Side-chain changes in a minibinder against a Rhodospirillaceae DNA transposition protein

The target is a DNA transposition protein from Rhodospirillaceae, or possibly one domain of it.

Target sequence: MKARGDTRTLSLLDWEPPPVVHRFDSEQVRAASLRAQVSKAVALALRDCPRSREDIAEAMSLYLGEAVGAGTLDAYASESREDRVINVVRLAALIHATGDMRLLQMLAEPFGHMVVEARHREDIEEIIDLDRRAEVADYLDQLDQRIETRRRRRRGAR

Starting binder sequence: SDAERKARFVRLAKLLISLYASAKEAGLPIDVELLDRYITRPASYYGQEGLVEQARRVYRAVL

Here is the predicted structure of the unmutated complex.
């Protein structure tokens, strides 16, 4: 058992900023194929959304200007319905209806990308610039050390 | 001002930690040198030991 002080420290360190990237738990969307993974992701989006499936379907229908039924959403969420893969246009409507950006993030991850709100752009660019500045500073320090080493050797050679 | 620099550091550090924690969980590469350089070392200067521990969790693969 950890000491009481260690427990209090860990408790304070459990404070976390709100997440910036919204992701499905990798275990919950693990599948043998991309199609099955998408079906699992749709199922989780429908399960986790506070709206009913009927309300989600209605919101999708209004967004698309065409009818989408709640039964169709169930088909998209089924791994066993191999003929009922959600298309990209209806996936966009589902994101609109649920607000669930995990759907987009899941597609981005195999390509080495993360989905963030646009409001973070300037902060991310500043972090990149700070890292570049630090790399330049490290290089300048290396040059300074080489210069001093050469100066010492000249003095010692006298 | 120093208060403004500290507030900006805290905001950016939290953003970087959140991004890299997500990248780690997704199996995407993270730059451990960037975490150490930008967060771990300056956080001690600003008295932000909680951020140091969060950053160390990211690169120690405790997630």

All structures and binding changes described here are predictions of a computational model, not measurements.

Candidate 1. Changing the binder from R to Y at position 8, R to H at 11 and L to N at 34 is predicted to reduce affinity relative to the parent sequence, meaning the best design so far. In the parent, helix 1 residue R11 forms a salt bridge with target D123, its neighbour R8 grazes target E126, and L34 in helix 2 packs against target D131. The candidate has no reliable modelled pose. Removing two positive charges beside an acidic surface is a plausible cause, and the starting sequence remains the parent.

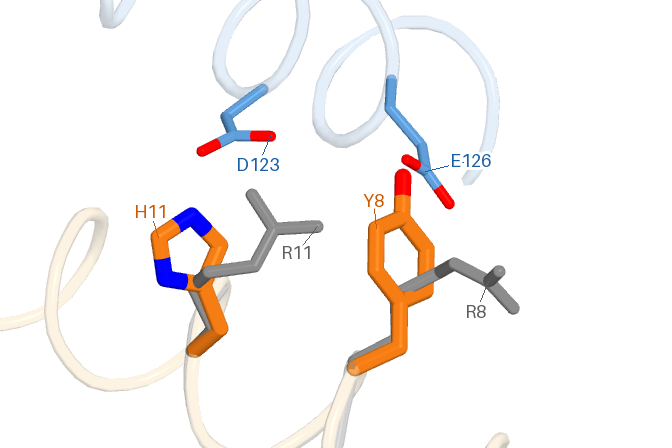
R to Y at 8 and R to H at 11, overlaid on the parent pose near target D123 and E126, with old side chains gray, new ones orange and target residues blue. Here and below, any dashes link polar atoms that lie close in one sampled model; the text goes by what most predictions agree on, which may be fewer bonds.

Candidate 2. By the model's reckoning, the variant with R to D at position 11, L to E at 15 and L to F at 34 is a much weaker binder than the parent. It cannot be placed with confidence. Binder L15 normally lies against target V20, H120 and D123, so the changes at 11 and 15 would put two carboxylates beside D123. Repulsion probably compounds the loss of a salt bridge and of nonpolar packing.

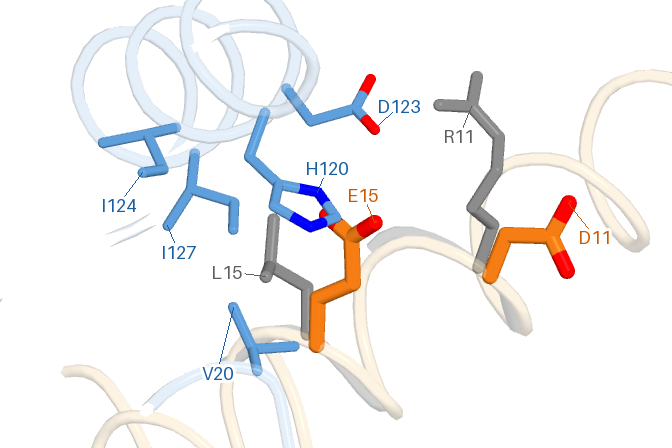
L to E at 15 and R to D at 11, overlaid on the parent pose near target V20, H120 and D123.

Candidate 3. L to V at position 12, S to Q at 18 and R to N at 57 together produce far looser predicted binding, with no dependable pose. In the parent, binder L12 packs against target D123, E126 and I127, while S18 hydrogen-bonds to the backbone of target V20. Valine may be too short for the first role and glutamine too long for the second. Binder R57, in helix 3, has no stable target contact to lose.

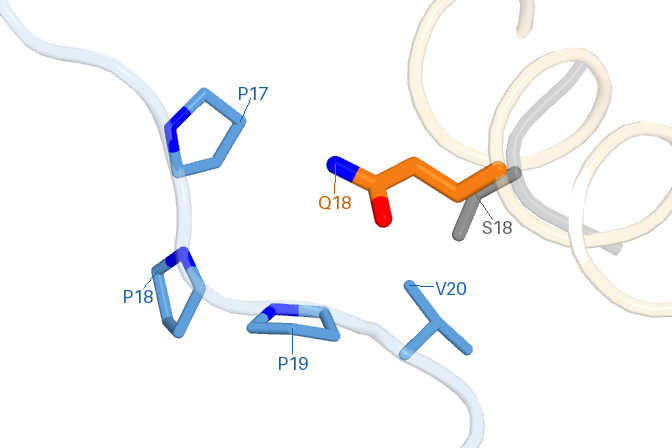
S to Q at 18, with target P17, P18, P19 and V20.

Candidate 4. Introduced into the binder, S to Y at position 18, L to Y at 28 and Q to E at 54 give a computed affinity that is severely compromised. The parent's loop residue L28 rests on target G112, and its Q54 hydrogen-bonds to the backbone of target W15. The candidate's pose is unresolved, but a second large replacement for binder S18 suggests limited room beside target V20.

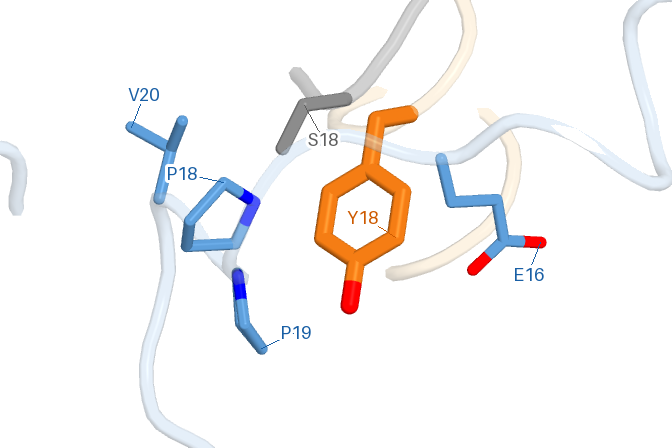
S to Y at 18, with target P18, P19 and V20.

Candidate 5. Consider L to P at position 19, E to M at 25 and D to M at 31, which together greatly worsen predicted binding. No trustworthy pose emerges. Binder L19 packs against target M114 from within helix 1, where proline would likely disrupt backbone hydrogen bonding. The salt bridge from binder E25 to target R23 is also forfeited. Any benefit from removing binder D31, which sits near the like-charged target D131, is hidden.

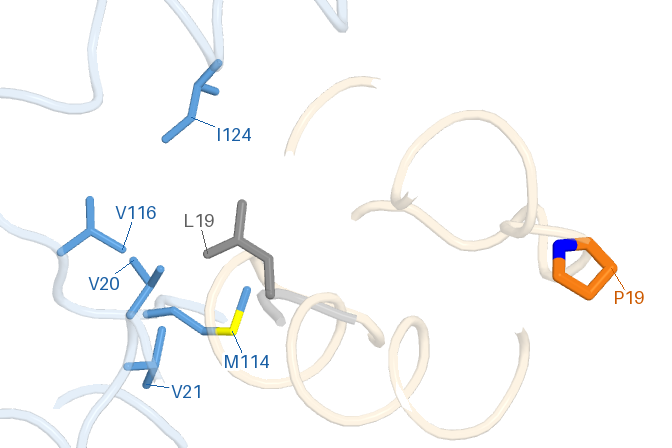
L to P at 19, overlaid on the parent pose near target V20, V21 and M114.

Candidate 6. With K to R at position 14, Y to L at 38 and Q to E at 54, predicted affinity is greatly improved over the parent. In helix 2, binder Y38 packs only on target L130, whereas L38 meets I127, L130 and D131, suggesting that leucine fits this helical surface better. The salt bridge to target D138 passes from binder R37 to R41. Positions 14 and 54 lose their contacts with target P17 and W15, respectively, so those appear dispensable. No change is tested alone, and all three are carried forward as the new parent.

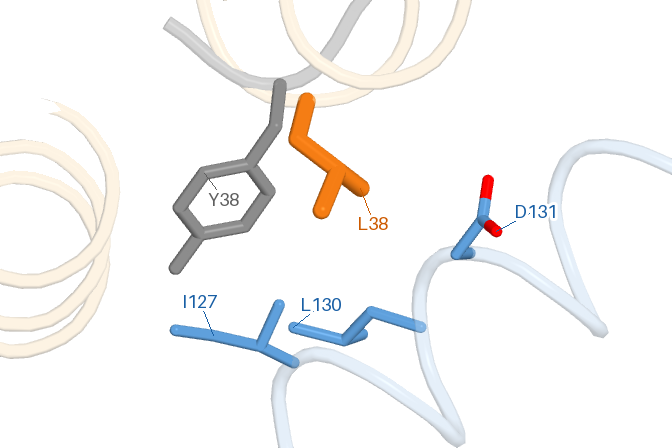
Y to L at 38, with target I127, L130 and D131.

Candidate 7. Incorporating P to E at position 29, L to K at 38 and L to I at 63 is expected to reduce affinity sharply. The model finds no convincing pose. Binder loop residues P29 and L63 have no consistent target contact in the parent, which points to position 38. Although target D131 is nearby, lysine would bring a charge against nonpolar I127 and L130.

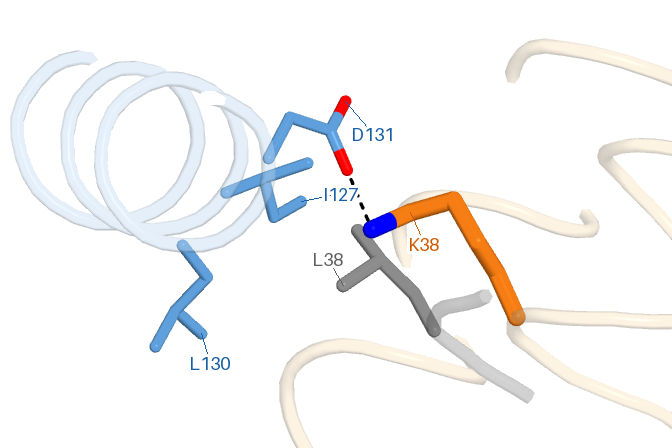
L to K at 38, with target I127, L130 and D131.

Candidate 8. The variant with S to N at position 22, L to P at 28 and L to H at 38 is, in the model, a far weaker binder than the parent. Its placement is uncertain. The changes affect binder residues that pack on target V21, G112 and the I127/L130 patch, respectively. Histidine may be too polar for that patch, although proline could also distort the binder loop.

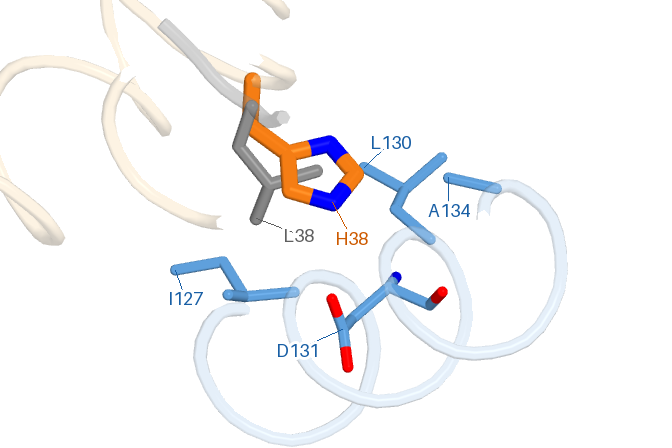
L to H at 38, with target I127, L130 and D131.

Candidate 9. Compared with the parent, L to F at position 19, S to Y at 22 and A to Y at 23 produce roughly equivalent predicted binding. Binder F19 keeps target V20 and M114 and adds V116 and I124. Binder Y22 extends beyond target V21 to R23 and M114 and hydrogen-bonds to Q105 and E109, while Y23 only brushes M114. However, the pose shifts, binder S18 loses its backbone hydrogen bond, and L15 leaves target V20 and I127. Gains and losses seem to cancel, and the parent is kept.

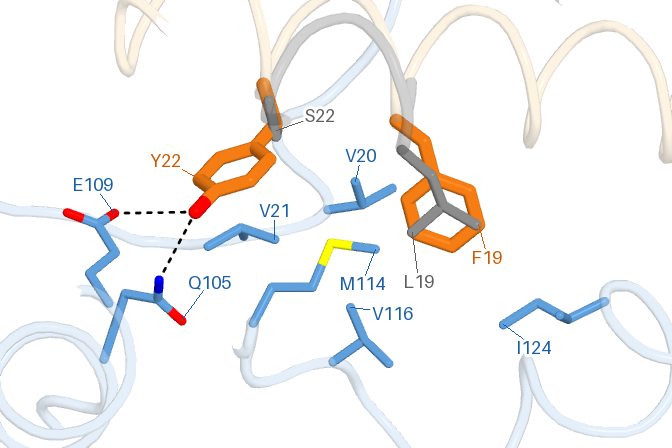
S to Y at 22 and L to F at 19, with target V20, V21, Q105, E109, M114, V116 and I124.

Candidate 10. S to L at position 18, L to M at 19 and R to Y at 37 give a modelled affinity that is badly compromised, and no clear pose. In the parent, binder R37 forms salt bridges with target D131 and E135, which tyrosine cannot replace. Leucine at 18 adds bulk and cannot make serine's side-chain hydrogen bond. Methionine at 19 is the mildest change chemically, but its effect cannot be separated.

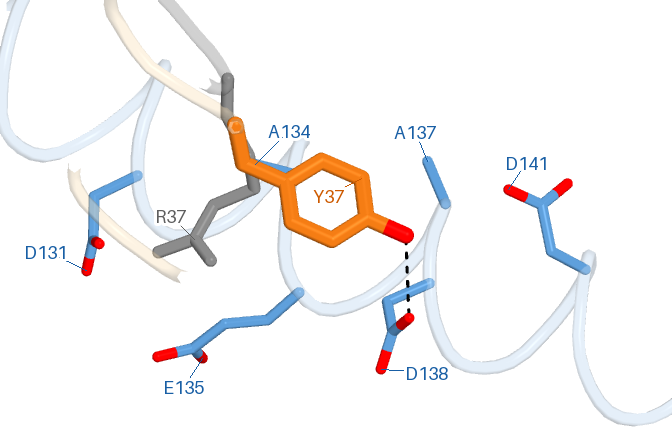
R to Y at 37, with target D131, A134, E135 and D138.

Candidate 11. Take L to E at position 12, R to N at 41 and E to N at 54, which together make predicted binding much worse. The complex is not modelled reliably. Binder E12 would put a negative charge beside target D123 and E126, and N41 cannot keep the salt bridge to target D138. Both changes probably weaken charge complementarity, whereas binder E54 has no persistent contact in the parent.

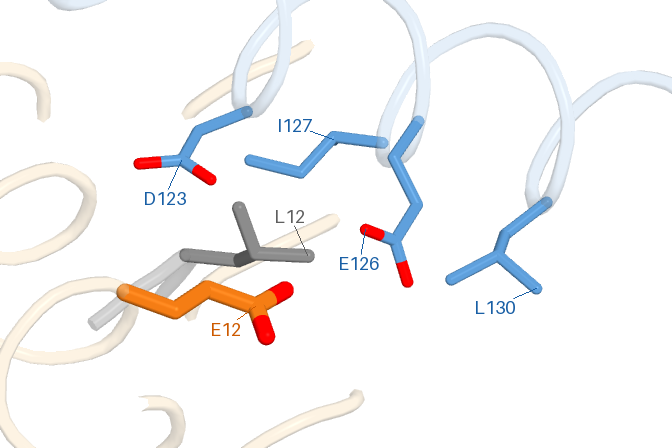
L to E at 12, with target D123, E126 and I127.

Candidate 12. With S to W at position 22, A to W at 26 and R to K at 41, computed affinity is greatly diminished versus the parent. Both tryptophans broaden their contacts: binder W22 adds target P19 and R23, and W26 adds H113, M114 and a hydrogen bond to E109. Yet the pose moves, binder S18 loses its backbone hydrogen bond, and L19 leaves target M114. Binder K41 packs on target A134 without bridging to D138. The added surface apparently does not compensate for these losses.

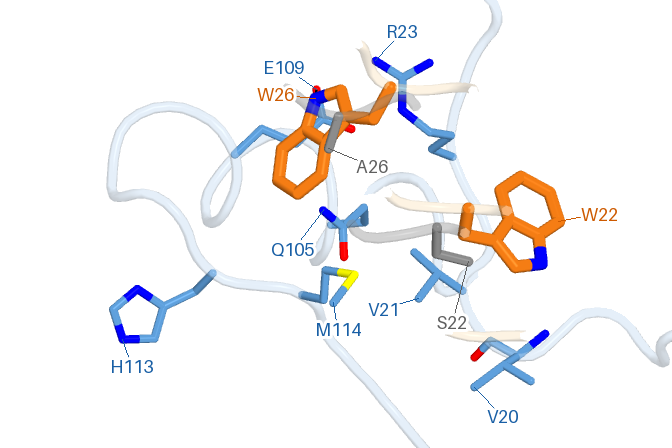
A to W at 26 and S to W at 22, with target V21, R23, E109, H113 and M114.

Candidate 13. Incorporating S to Q at position 22, V to L at 32 and A to V at 55 is predicted to boost affinity. Where binder S22 only packs on target V21, Q22 also packs on P19 and hydrogen-bonds to the backbone of V20 and V21. Its amide seems well placed to engage this loop. The pose shifts, bringing binder L16 onto target I127 and L28 onto M114, while the salt bridge from binder E25 to target R23 is lost. Binder L32 and V55 make no steady target contact but could contribute through the fold. This candidate becomes the parent, with all three changes.

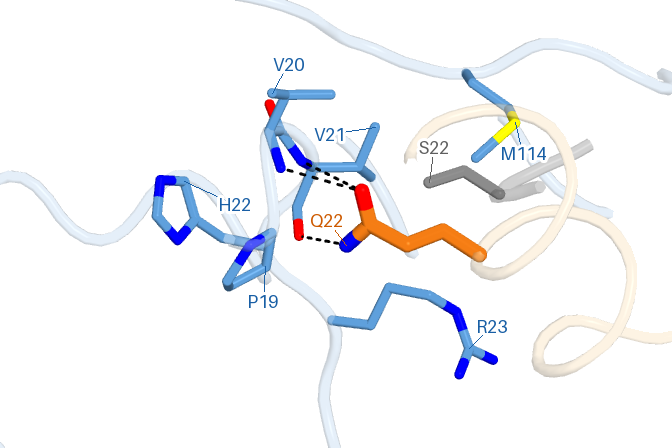
S to Q at 22, with target P19, V20 and V21.

Candidate 14. By the model's estimate, the variant with V to I at position 10, D to E at 36 and P to V at 42 is about as good a binder as the parent. Binder I10 loses valine's contact with target L12, position 36 stays off the interface, and V42 packs on target L130 as proline does. These largely conservative changes appear tolerated, but none is adopted.

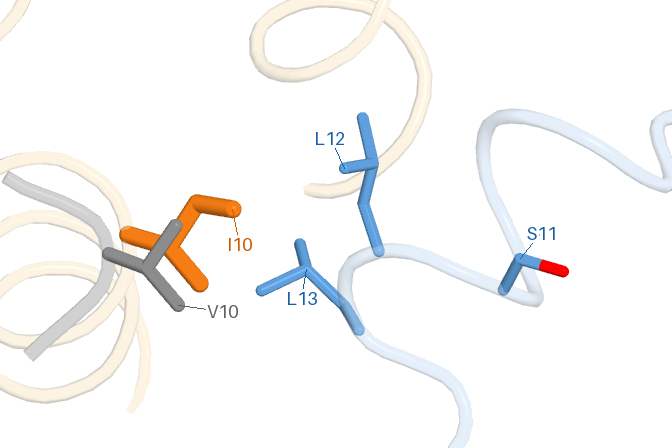
V to I at 10, with target S11, L12 and L13.

Candidate 15. K to Q at position 6, L to F at 28 and V to I at 58 produce predicted binding comparable to the parent's. Binder F28 retains target G112 and M114 and adds E109 and H113, while I58 gains target L12. Binder Q6 gives up only glancing contacts with target R8 and T9. The contacts do not explain why the extra packing brings no gain, and the parent stands.

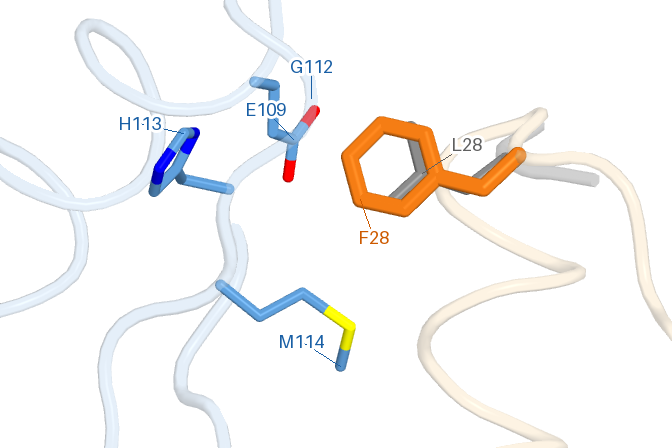
L to F at 28, with target E109, G112, H113 and M114.

Candidate 16. Introduced together, R to M at position 8, A to G at 26 and P to K at 42 give a predicted affinity that is heavily compromised. Binder M8 loses the salt bridges that R8 makes to target D123 and E126 in this parent. Binder G26 scarcely reaches target R23 and E109, where alanine packs, and K42 brings a charged side chain against target I127 and L130. Binder Q22 also loses both hydrogen bonds to the target backbone. Any of these could contribute.

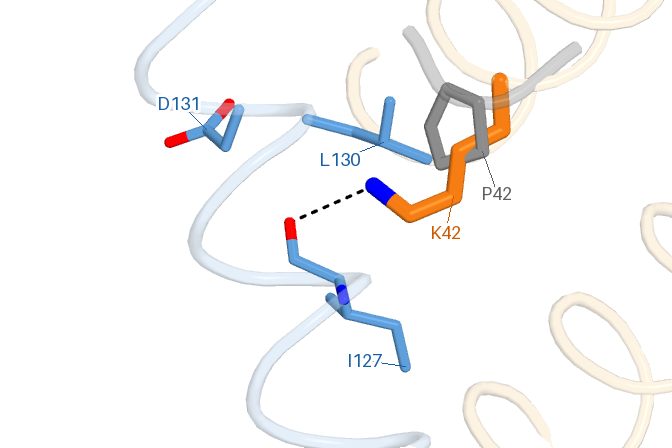
P to K at 42, with target I127, L130 and D131.

Candidate 17. Consider L to P at position 15, A to L at 26 and L to V at 38, which together worsen modelled binding. Binder P15 loses target H120 and D123 and keeps only a slight contact with V20. Binder V38 holds target I127 but no longer reaches D131. Binder L26 adds target M114, which apparently cannot offset the thinner packing where the two leucines were.

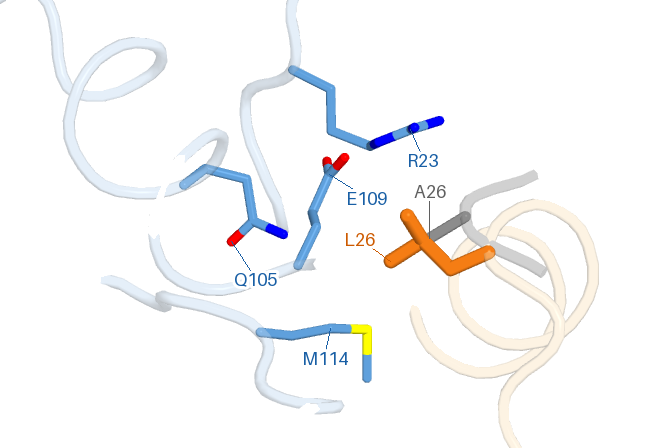
A to L at 26, with target R23, E109 and M114.

Candidate 18. With L to Q at position 15, E to L at 25 and V to Y at 55, expected affinity falls far below the parent's. No pose is well supported. In the parent, binder E25 only skims target R23 and S26, and V55 is off the interface, although tyrosine there might disturb the fold. The likelier cause is a polar amide replacing binder L15 against target V20 and H120, consistent with the other replacements at this position.

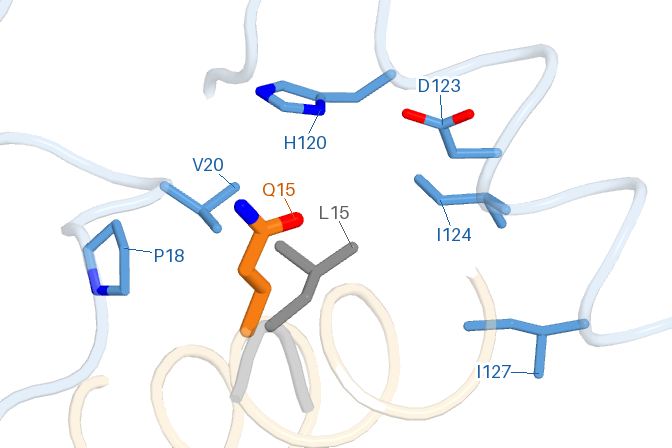
L to Q at 15, with target V20, H120 and D123.

The best design overall is candidate 13, which has a confidently modelled interface and is predicted to bind far better than the start. It carries K to R at 14, S to Q at 22, V to L at 32, Y to L at 38, Q to E at 54 and A to V at 55.

Final binder sequence: SDAERKARFVRLARLLISLYAQAKEAGLPIDLELLDRLITRPASYYGQEGLVEEVRRVYRAVL

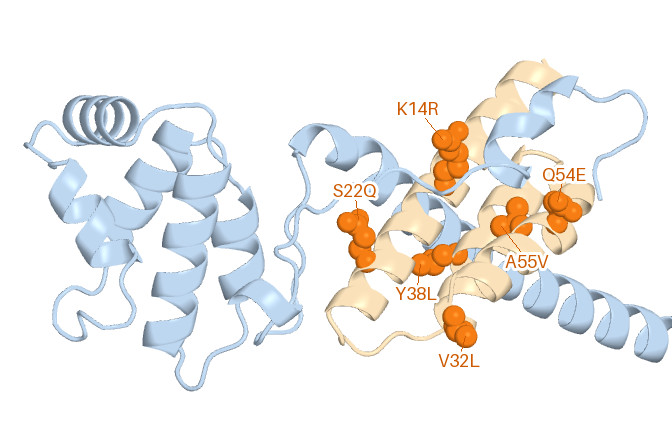
The final complex, with the target pale blue, the binder pale orange and side chains that differ from the start as orange spheres.

Because the changes come in groups, preferences at single positions are inferences. The predictions favor a binder that pairs nonpolar packing with positive charge along the target helix from D123 to D138. Leucines at binder positions 12, 15 and 38 cover target I127, V20, H120 and their neighbours. Arginines at 8 and 11 face target D123 and E126, and those at 37 and 41 face D131 and D138. Along the target loop from P18 to V21, the predictions favor a small serine at binder position 18 and glutamine at 22, both hydrogen-bonding to backbone. Nonpolar residues at binder positions 19, 28 and 42 cover target V20, M114 and L130, with phenylalanine tolerated at 19 and 28 and valine at 42.

The predictions disfavor acidic side chains near target D123, loss of the four arginines, polar or shorter replacements for the three leucines, bulk at binder position 18, and proline within helix 1. Larger side chains at binder positions 22 to 28 can add contacts, but candidates carrying aromatic residues there show no predicted gain.